The target was an ABC-type transport auxiliary lipoprotein component domain-containing protein from Rhodobacterales.

Target sequence: MTLVRISRRIALLGGISALGGCSAVSALNSAAIPLDTFDLLPAAGTTTGRRTSHSLLVALPQAPAAIASDRIVVKPDPASITYLPGARWSDEAPVLLQSLLIRSIASTGRIGYVGRSEGGPVPDTALLVRMDAFEVNITPDGTMLAVVDIALTVLNDSNQNVIANRSFSQSAAADSDAPGAVVAAFQAALNGLLPAMADWAMRYA

Starting minibinder sequence: NRHKEAEIRRYLEEVARLTRRHEFAAISRLQYEINQIYQQLPPMPELEALIEETRLVAFRSHLRYAREASGAGAGG

The predicted pose of the binder on its target:
Amino acid sequence: MTLVRISRRIALLGGISALGGCSAVSALNSAAIPLDTFDLLPAAGTTTGRRTSHSLLVALPQAPAAIASDRIVVKPDPASITYLPGARWSDEAPVLLQSLLIRSIASTGRIGYVGRSEGGPVPDTALLVRMDAFEVNITPDGTMLAVVDIALTVLNDSNQNVIANRSFSQSAAADSDAPGAVVAAFQAALNGLLPAMADWAMRYA
Amino acid sequence: NRHKEAEIRRYLEEVARLTRRHEFAAISRLQYEINQIYQQLPPMPELEALIEETRLVAFRSHLRYAREASGAGAGG
């Protein structure tokens, strides 16, 4: 019995439809593609230096609708947005980044408390986060490039005055189109960004 | 909910047609609509697989198209 004697319109091996027949074989090989879930790791800021007993609130990052999902955004060209097939983040990207920031700041050991906007002590300062890019671009040589652009603003929580603001940008090339390689590129970019953002935030917390 | 399944299948055929025409922005919008309709259905593994497979085919075509437009063709 022929195991490839599947279905549909494929009654013949290698069929006469060589011109368009490959699509039928592709459909047969398109068994369910499960979504793999990917996480990202924090990266500690500097563990020496100024210490404070202050509490810092990290707000949920604001992001465009495309980024505000659990899918990995790809922009193969400037006019188009799609998602990396077969893959997702462990949470919506803004929630994931919020956790990474909190953990990267906390791991400095130099702050009294850092946490989310709900359920913690009354904060002394707040960190507002805007995600301007959290996506994959295609470089001119065809490489997938992870691009992370984040804007931070520190507020005095009691009066809502802006203490400081700064933008942070990093990119990293993926070694291949595979989801694991793409996620590794995001991690490489974040390994540079998270310590810098943590140290910057600590200056004003 | 045979009507919703039939609507999704019709949209998937349109995604395939848009893919051949390189209308990739329209594909993203249509795939969002497919997901909205599918959320109203009970789990349907065969349909779910077709949706994700169609996304994969469109993605590969889009990526190839972008690479050729960027001048990264054979040998760059």

All structures and effects described here were computed, and none was confirmed by experiment.

Round 1 made three substitutions in the binder's third helix: E to Y at position 52, L to I at position 56 and R to Y at position 67. The starting design had no reliable placement on the target, so its contacts were unknown. Predicted binding was reduced. The variant also lacked a dependable pose, leaving no structural explanation.

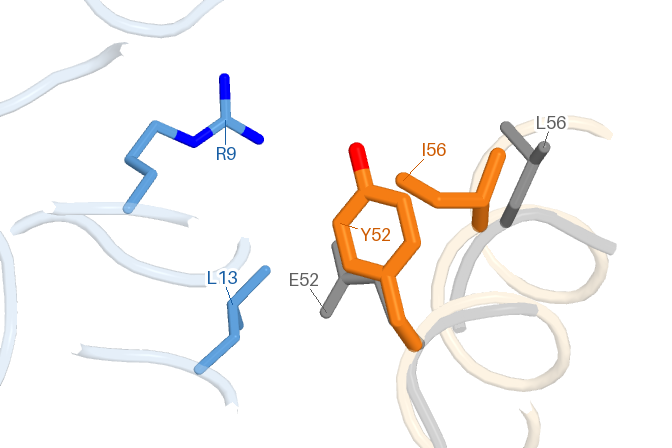
E to Y at position 52 and L to I at position 56 near target R9 and L13, with the old binder overlaid on the new pose (old side chains gray, new orange, target residues blue). Each close-up shows one of several predicted models, with close polar atoms joined by dashes; the discussion ignores those that don't recur across predictions.

Round 2 returned to the start, pairing R to Y at position 67 with G to W at position 71, neither with known contacts. The modelled interaction got weaker. The added aromatic rings did not settle the binder at any site.

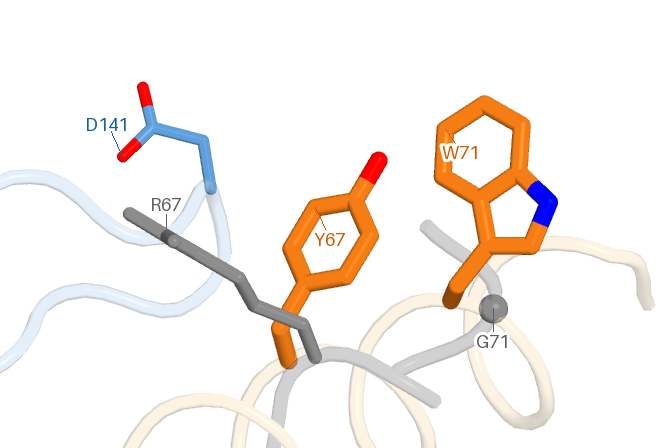
R to Y at position 67 and G to W at position 71, overlaid near target D141.

Round 3 tried F to V at position 59 and L to F at position 63 on the same unplaced helix. The pair was predicted to be deleterious, and the pose stayed too uncertain to show why.

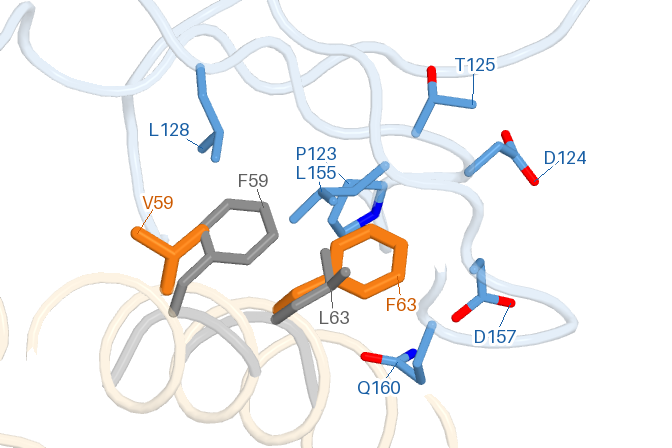
F to V at position 59 and L to F at position 63, overlaid near target P123, L128 and L155.

In round 4, the only substitution was L to A at position 63, again without defined contacts. Predicted binding was reduced, and the start remained the best design so far. The leucine apparently contributed something, though no trustworthy pose revealed what.

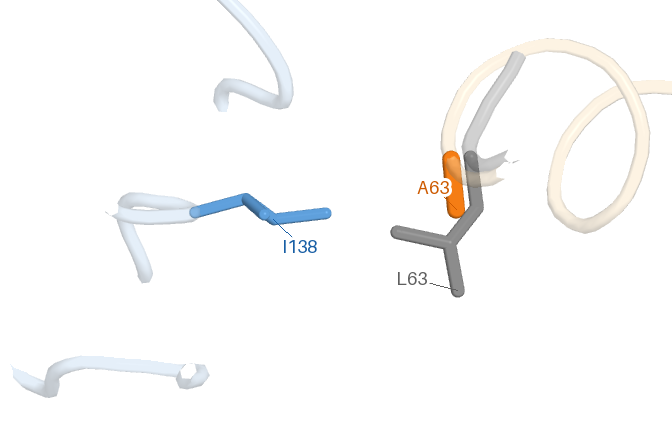
L to A at position 63, overlaid near target I138.

Round 5 combined A to S at position 25, in the second helix, with R to G at position 55 and F to L at position 59, in the third. None of the old residues had assignable partners. The modelled interaction got much stronger, and all three substitutions were carried forward. The binder now had a defined pose, with L59 resting against target M144, S25 grazing target D77 and G55 just reaching target P85. Leucine may suit the methionine surface better than a rigid ring, and removing arginine may have made room near the proline, but their contributions could not be separated.

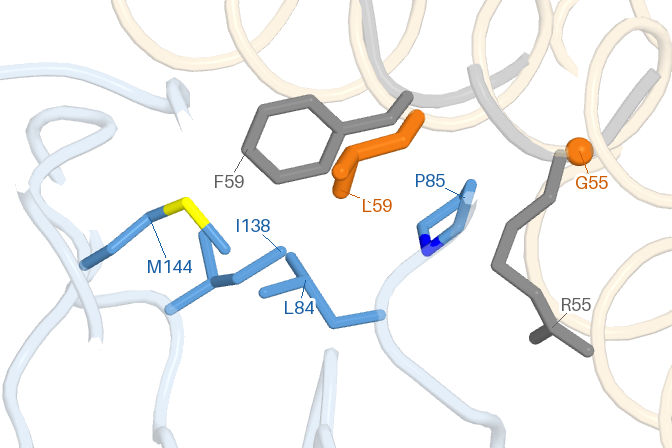
F to L at position 59 and R to G at position 55, overlaid near target L84, P85, I138 and M144.

Round 6 introduced A to Y at position 49 and L to Y at position 63. Binder A49 had lain against target A32 and I33, while L63 sat among target I138, G142, M144 and D177. Predicted binding was sharply reduced. The placement became uncertain, perhaps because one or both sites could not hold a tyrosine.

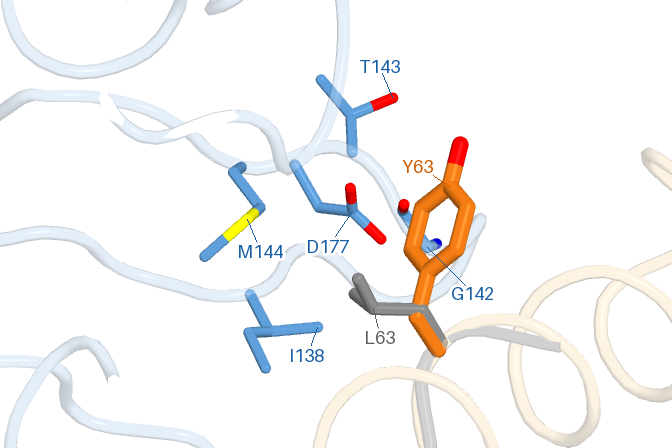
L to Y at position 63, overlaid on the earlier pose near target I138, G142, M144 and D177.

Round 7 changed E to D at position 46, which had brushed target L28, and A to G at position 49, the partner of target A32 and I33. The pair was predicted to be about neutral and was not kept. The pose shifted, leaving D46 lightly touching target S30 and G49 lightly touching target A32. The alanine's packing therefore seemed dispensable.

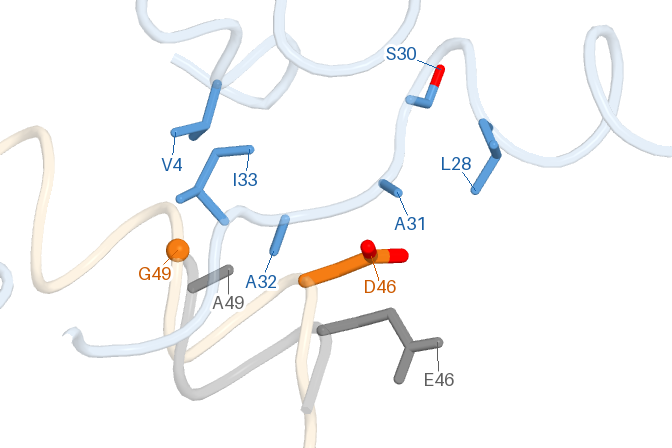
E to D at position 46 and A to G at position 49, near target L28, S30, A32 and I33.

Round 8 tested S to Q at position 28 and A to R at position 66. Binder S28 had skimmed target P76, S80 and I81, and A66 had skimmed target P140, D141 and G142. The modelled interaction got much weaker, and no reliable pose remained. A small residue with faint contacts may still occupy a gap too narrow for a long side chain.

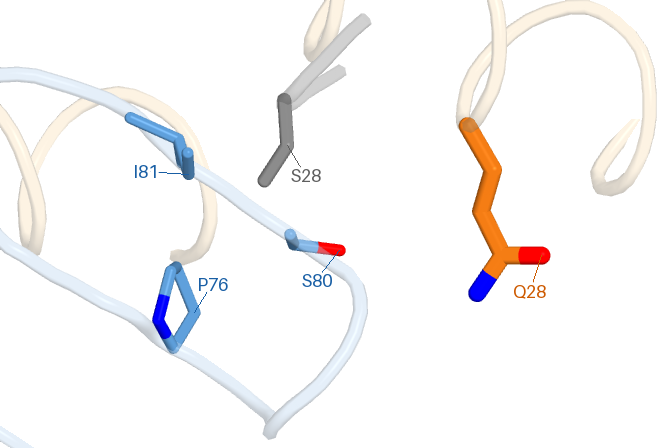
S to Q at position 28, overlaid on the earlier pose near target P76, S80 and I81.

Round 9 made a single substitution, L to W at position 63, where leucine met target strand residues I138, G142 and M144 and loop residue D177. It was predicted to be strongly deleterious. Here the loss of a dependable pose could be traced to one position. Tryptophan is also hydrophobic, so its size and shape were the likely problem.

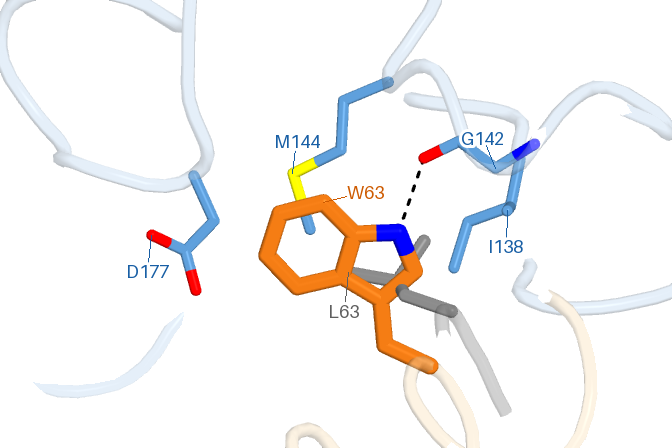
L to W at position 63, near target I138, G142, M144 and D177.

Round 10 changed H to F at position 62, where histidine had leaned on target P76 and I138. Predicted binding was greatly reduced, and new contacts could not be assigned. Although both partners are nonpolar, the site may depend on histidine's smaller ring or its polar nitrogens.

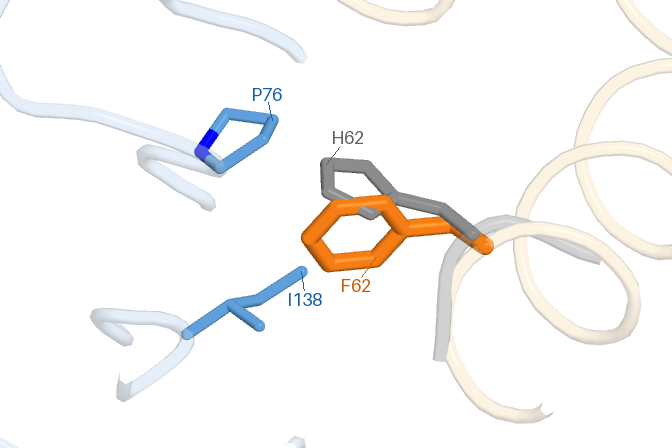
H to F at position 62, overlaid on the earlier pose near target P76 and I138.

Round 11 brought together S to Q at position 28, A to V at position 49 and R to T at position 67. The serine had lightly touched target P76, S80 and I81, the alanine had rested on target A32 and I33, and the arginine had grazed target D141 and G142. A much weaker modelled interaction followed, without a settled pose. Glutamine at position 28 had now appeared in two large losses, making it a suspect, though it was not tested alone.

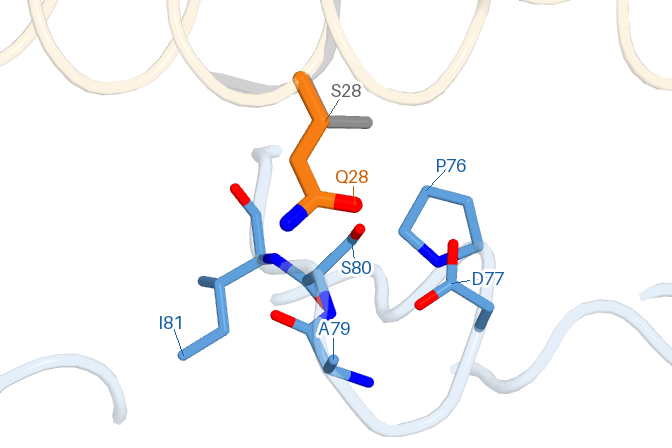
S to Q at position 28, overlaid on the earlier pose near target P76, D77, S80 and I81.

Round 12 comprised L to Q at position 56, S to A at position 61 and A to E at position 69. Binder L56 had just reached target P85, and the other two had no consistent partners. Predicted binding was essentially unchanged, so the set was dropped. Q56 kept the faint contact with target P85, while binder Y32 lost its packing against target I81. These positions probably tolerated change because they engaged the target so little.

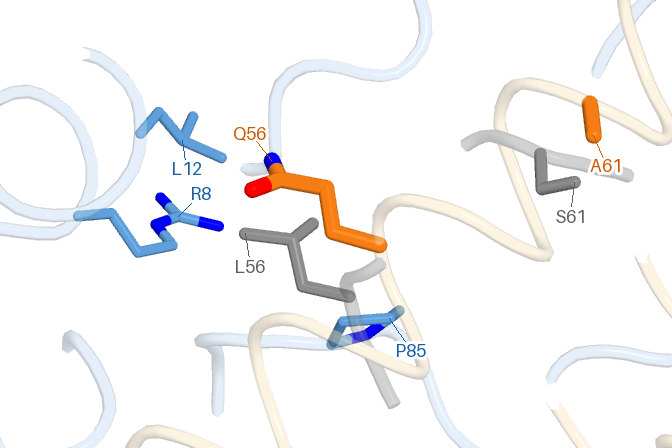
L to Q at position 56 and S to A at position 61, with target R8, L12 and P85.

Round 13 applied L to Y at position 63, R to Y at position 67 and S to P at position 70. Binder L63 had covered the patch around target I138 and M144, R67 had brushed target D141 and G142, and S70 had lain against D141. The combination was predicted to be highly deleterious, and the placement became unreliable. Crowding at position 63 was a plausible cause, and proline may also have disrupted the end of the helix.

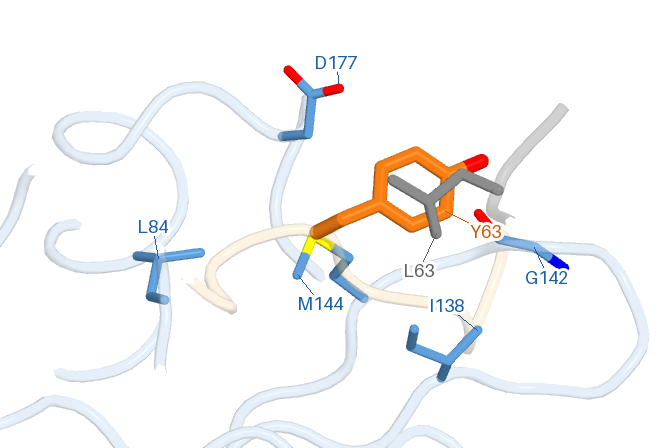
L to Y at position 63, overlaid on the earlier pose near target L84, I138 and M144.

Round 14 changed R to D at position 60, H to N at position 62 and S to N at position 70. Binder R60 had formed a salt bridge with target D177, H62 had contacted target P76 and I138, and S70 had met target D141. The modelled interaction got far weaker, with no clear pose. Aspartate would be expected to repel target D177, although either asparagine could also have contributed.

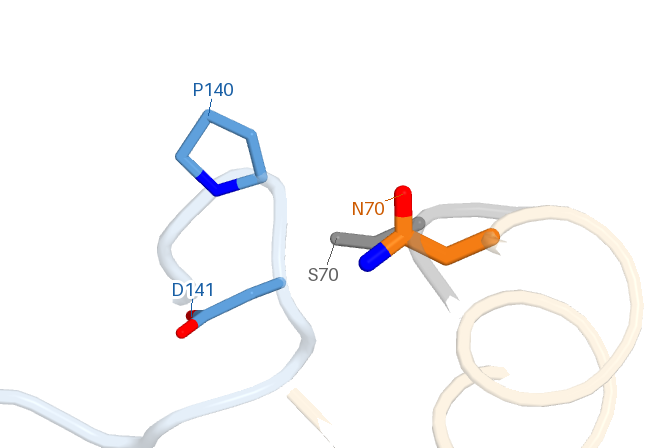
S to N at position 70, overlaid on the earlier pose near target P140 and D141.

Round 15 paired Q to K at position 39, which had no regular partner, with E to L at position 48, which had grazed target L35. Predicted binding was improved, and this became the best design so far. K39 lightly touched target Y83 and L48 lightly touched target P34, while binder A49 stopped packing against target A32. Leucine may suit that nonpolar stretch better than a charged glutamate, but such faint contacts did not fully explain the gain.

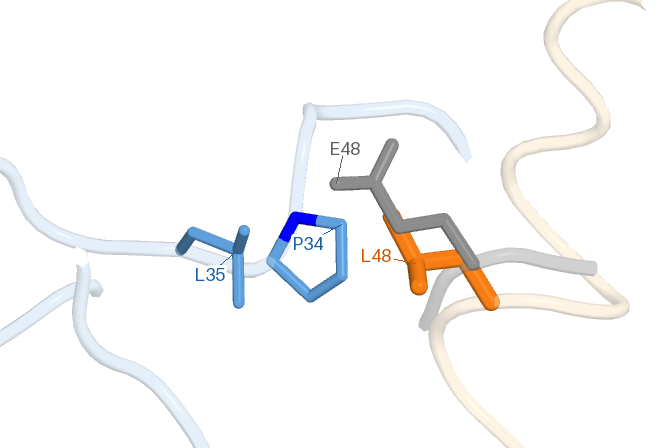
E to L at position 48, near target P34 and L35.

Round 16 tried E to D at position 52, L to V at position 63 and S to T at position 70. Binder E52 had rested on target L35, formed a salt bridge with target R71 and hydrogen bonded to the backbone of target G86. L63 had held its patch around target I138 and M144, and S70 its contact with target D141. Predicted binding was severely reduced, and the pose became uncertain. Even conservative substitutions alter reach: the shorter aspartate and valine may have fallen short of their partners.

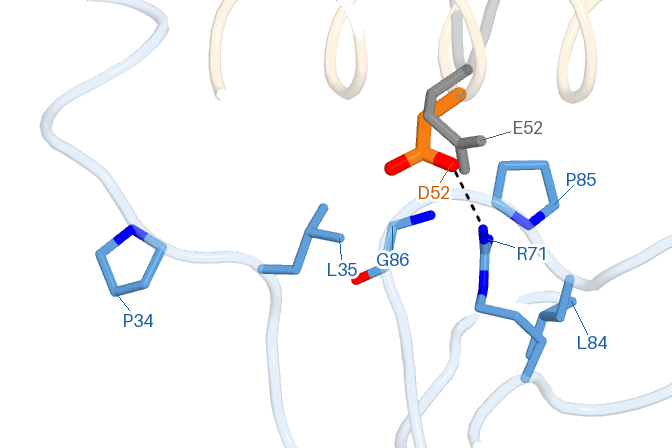
E to D at position 52, near target L35, R71 and G86.

Round 17 combined L to V at position 48, which had brushed target P34, with L to G at position 63, which had contacted target I138, G142, M144 and D177. The modelled interaction got much weaker, leaving no dependable placement. Glycine removes side-chain packing and tends to destabilize helices, so it was the likelier cause.

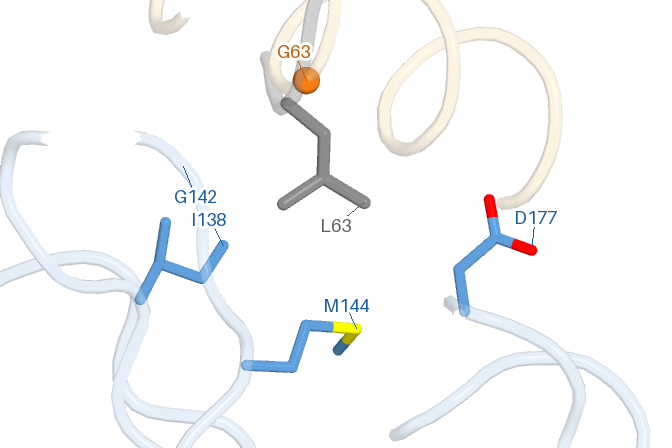
L to G at position 63, overlaid on the earlier pose near target I138, G142, M144 and D177.

Round 18 changed I to A at position 27, a second-helix residue with no persistent target contact. Predicted binding was greatly improved, and the substitution was kept. The alanine had no steady partner either, but its neighbours' contacts changed. Binder S28 now lay against target T82, and R29 gained packing and a hydrogen bond with target S80, while Q31 lost its hydrogen bond to target T82. The effect was probably indirect, with the smaller side chain letting the helix settle differently against the target loop.

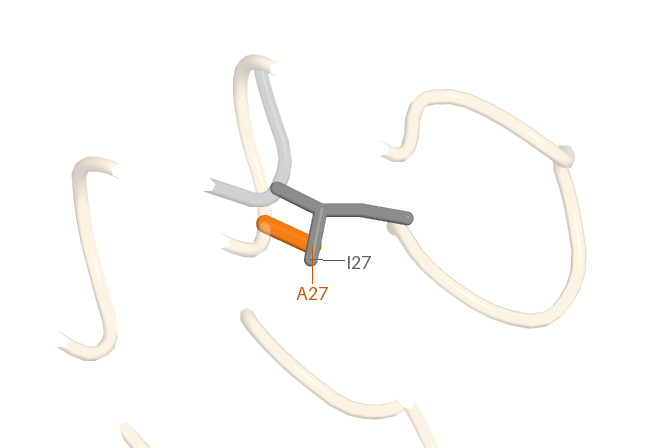
I to A at position 27, with no target residue close enough to be drawn.

The design from round 18 was the best overall, with a confidently modelled interface and far stronger predicted binding than the start. Its retained substitutions gave it S25, A27, K39, L48, G55 and L59.

Final sequence: NRHKEAEIRRYLEEVARLTRRHEFSAASRLQYEINQIYKQLPPMPELLALIEETGLVALRSHLRYAREASGAGAGG

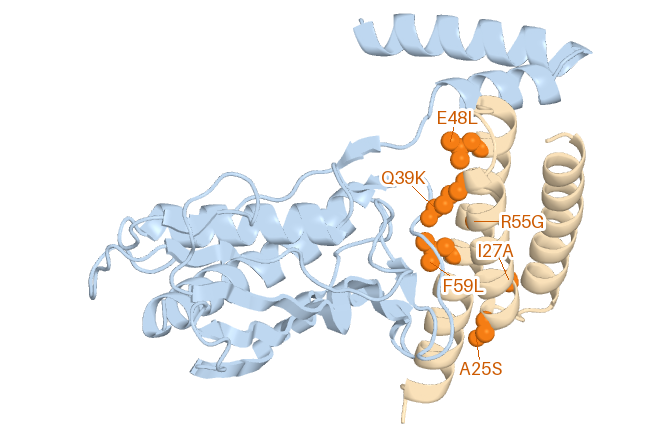
The final complex, with the target pale blue, the binder pale orange and side chains that differ from the start as orange spheres.

Taken together, the predictions favored a third helix with medium-sized nonpolar side chains: L63 against target I138, G142 and M144, L59 against target P85 and M144, and L48 against target L35. Binder L56 also met target P85, though glutamine was tolerated there. Histidine was preferred to phenylalanine at position 62, beside target P76 and I138. Long charged residues flanked this packing, with E52 pairing with target R71 and R60 with target D177. Farther along, R67 hydrogen bonded to the backbone of target G142, and S70 met target D141.

On the second helix, the favored surface was more polar. Binder S25, R29 and N35 hydrogen bonded to target D77, S80 and R71 respectively, and Q36 and K39 both did so with target Y83. The ring of Y32 lay against target A66 and I81 through Y83, the small S28 fitted against target P76 and T82, and alanine was preferred to isoleucine at position 27.

The predictions most directly disfavored tryptophan or alanine at position 63 and phenylalanine at position 62, and every variant that replaced L63 fared worse, whether the new residue was larger or smaller. With less certainty, because the substitutions came in groups, they also argued against lengthening binder S28, shortening E52 or reversing the charge of R60.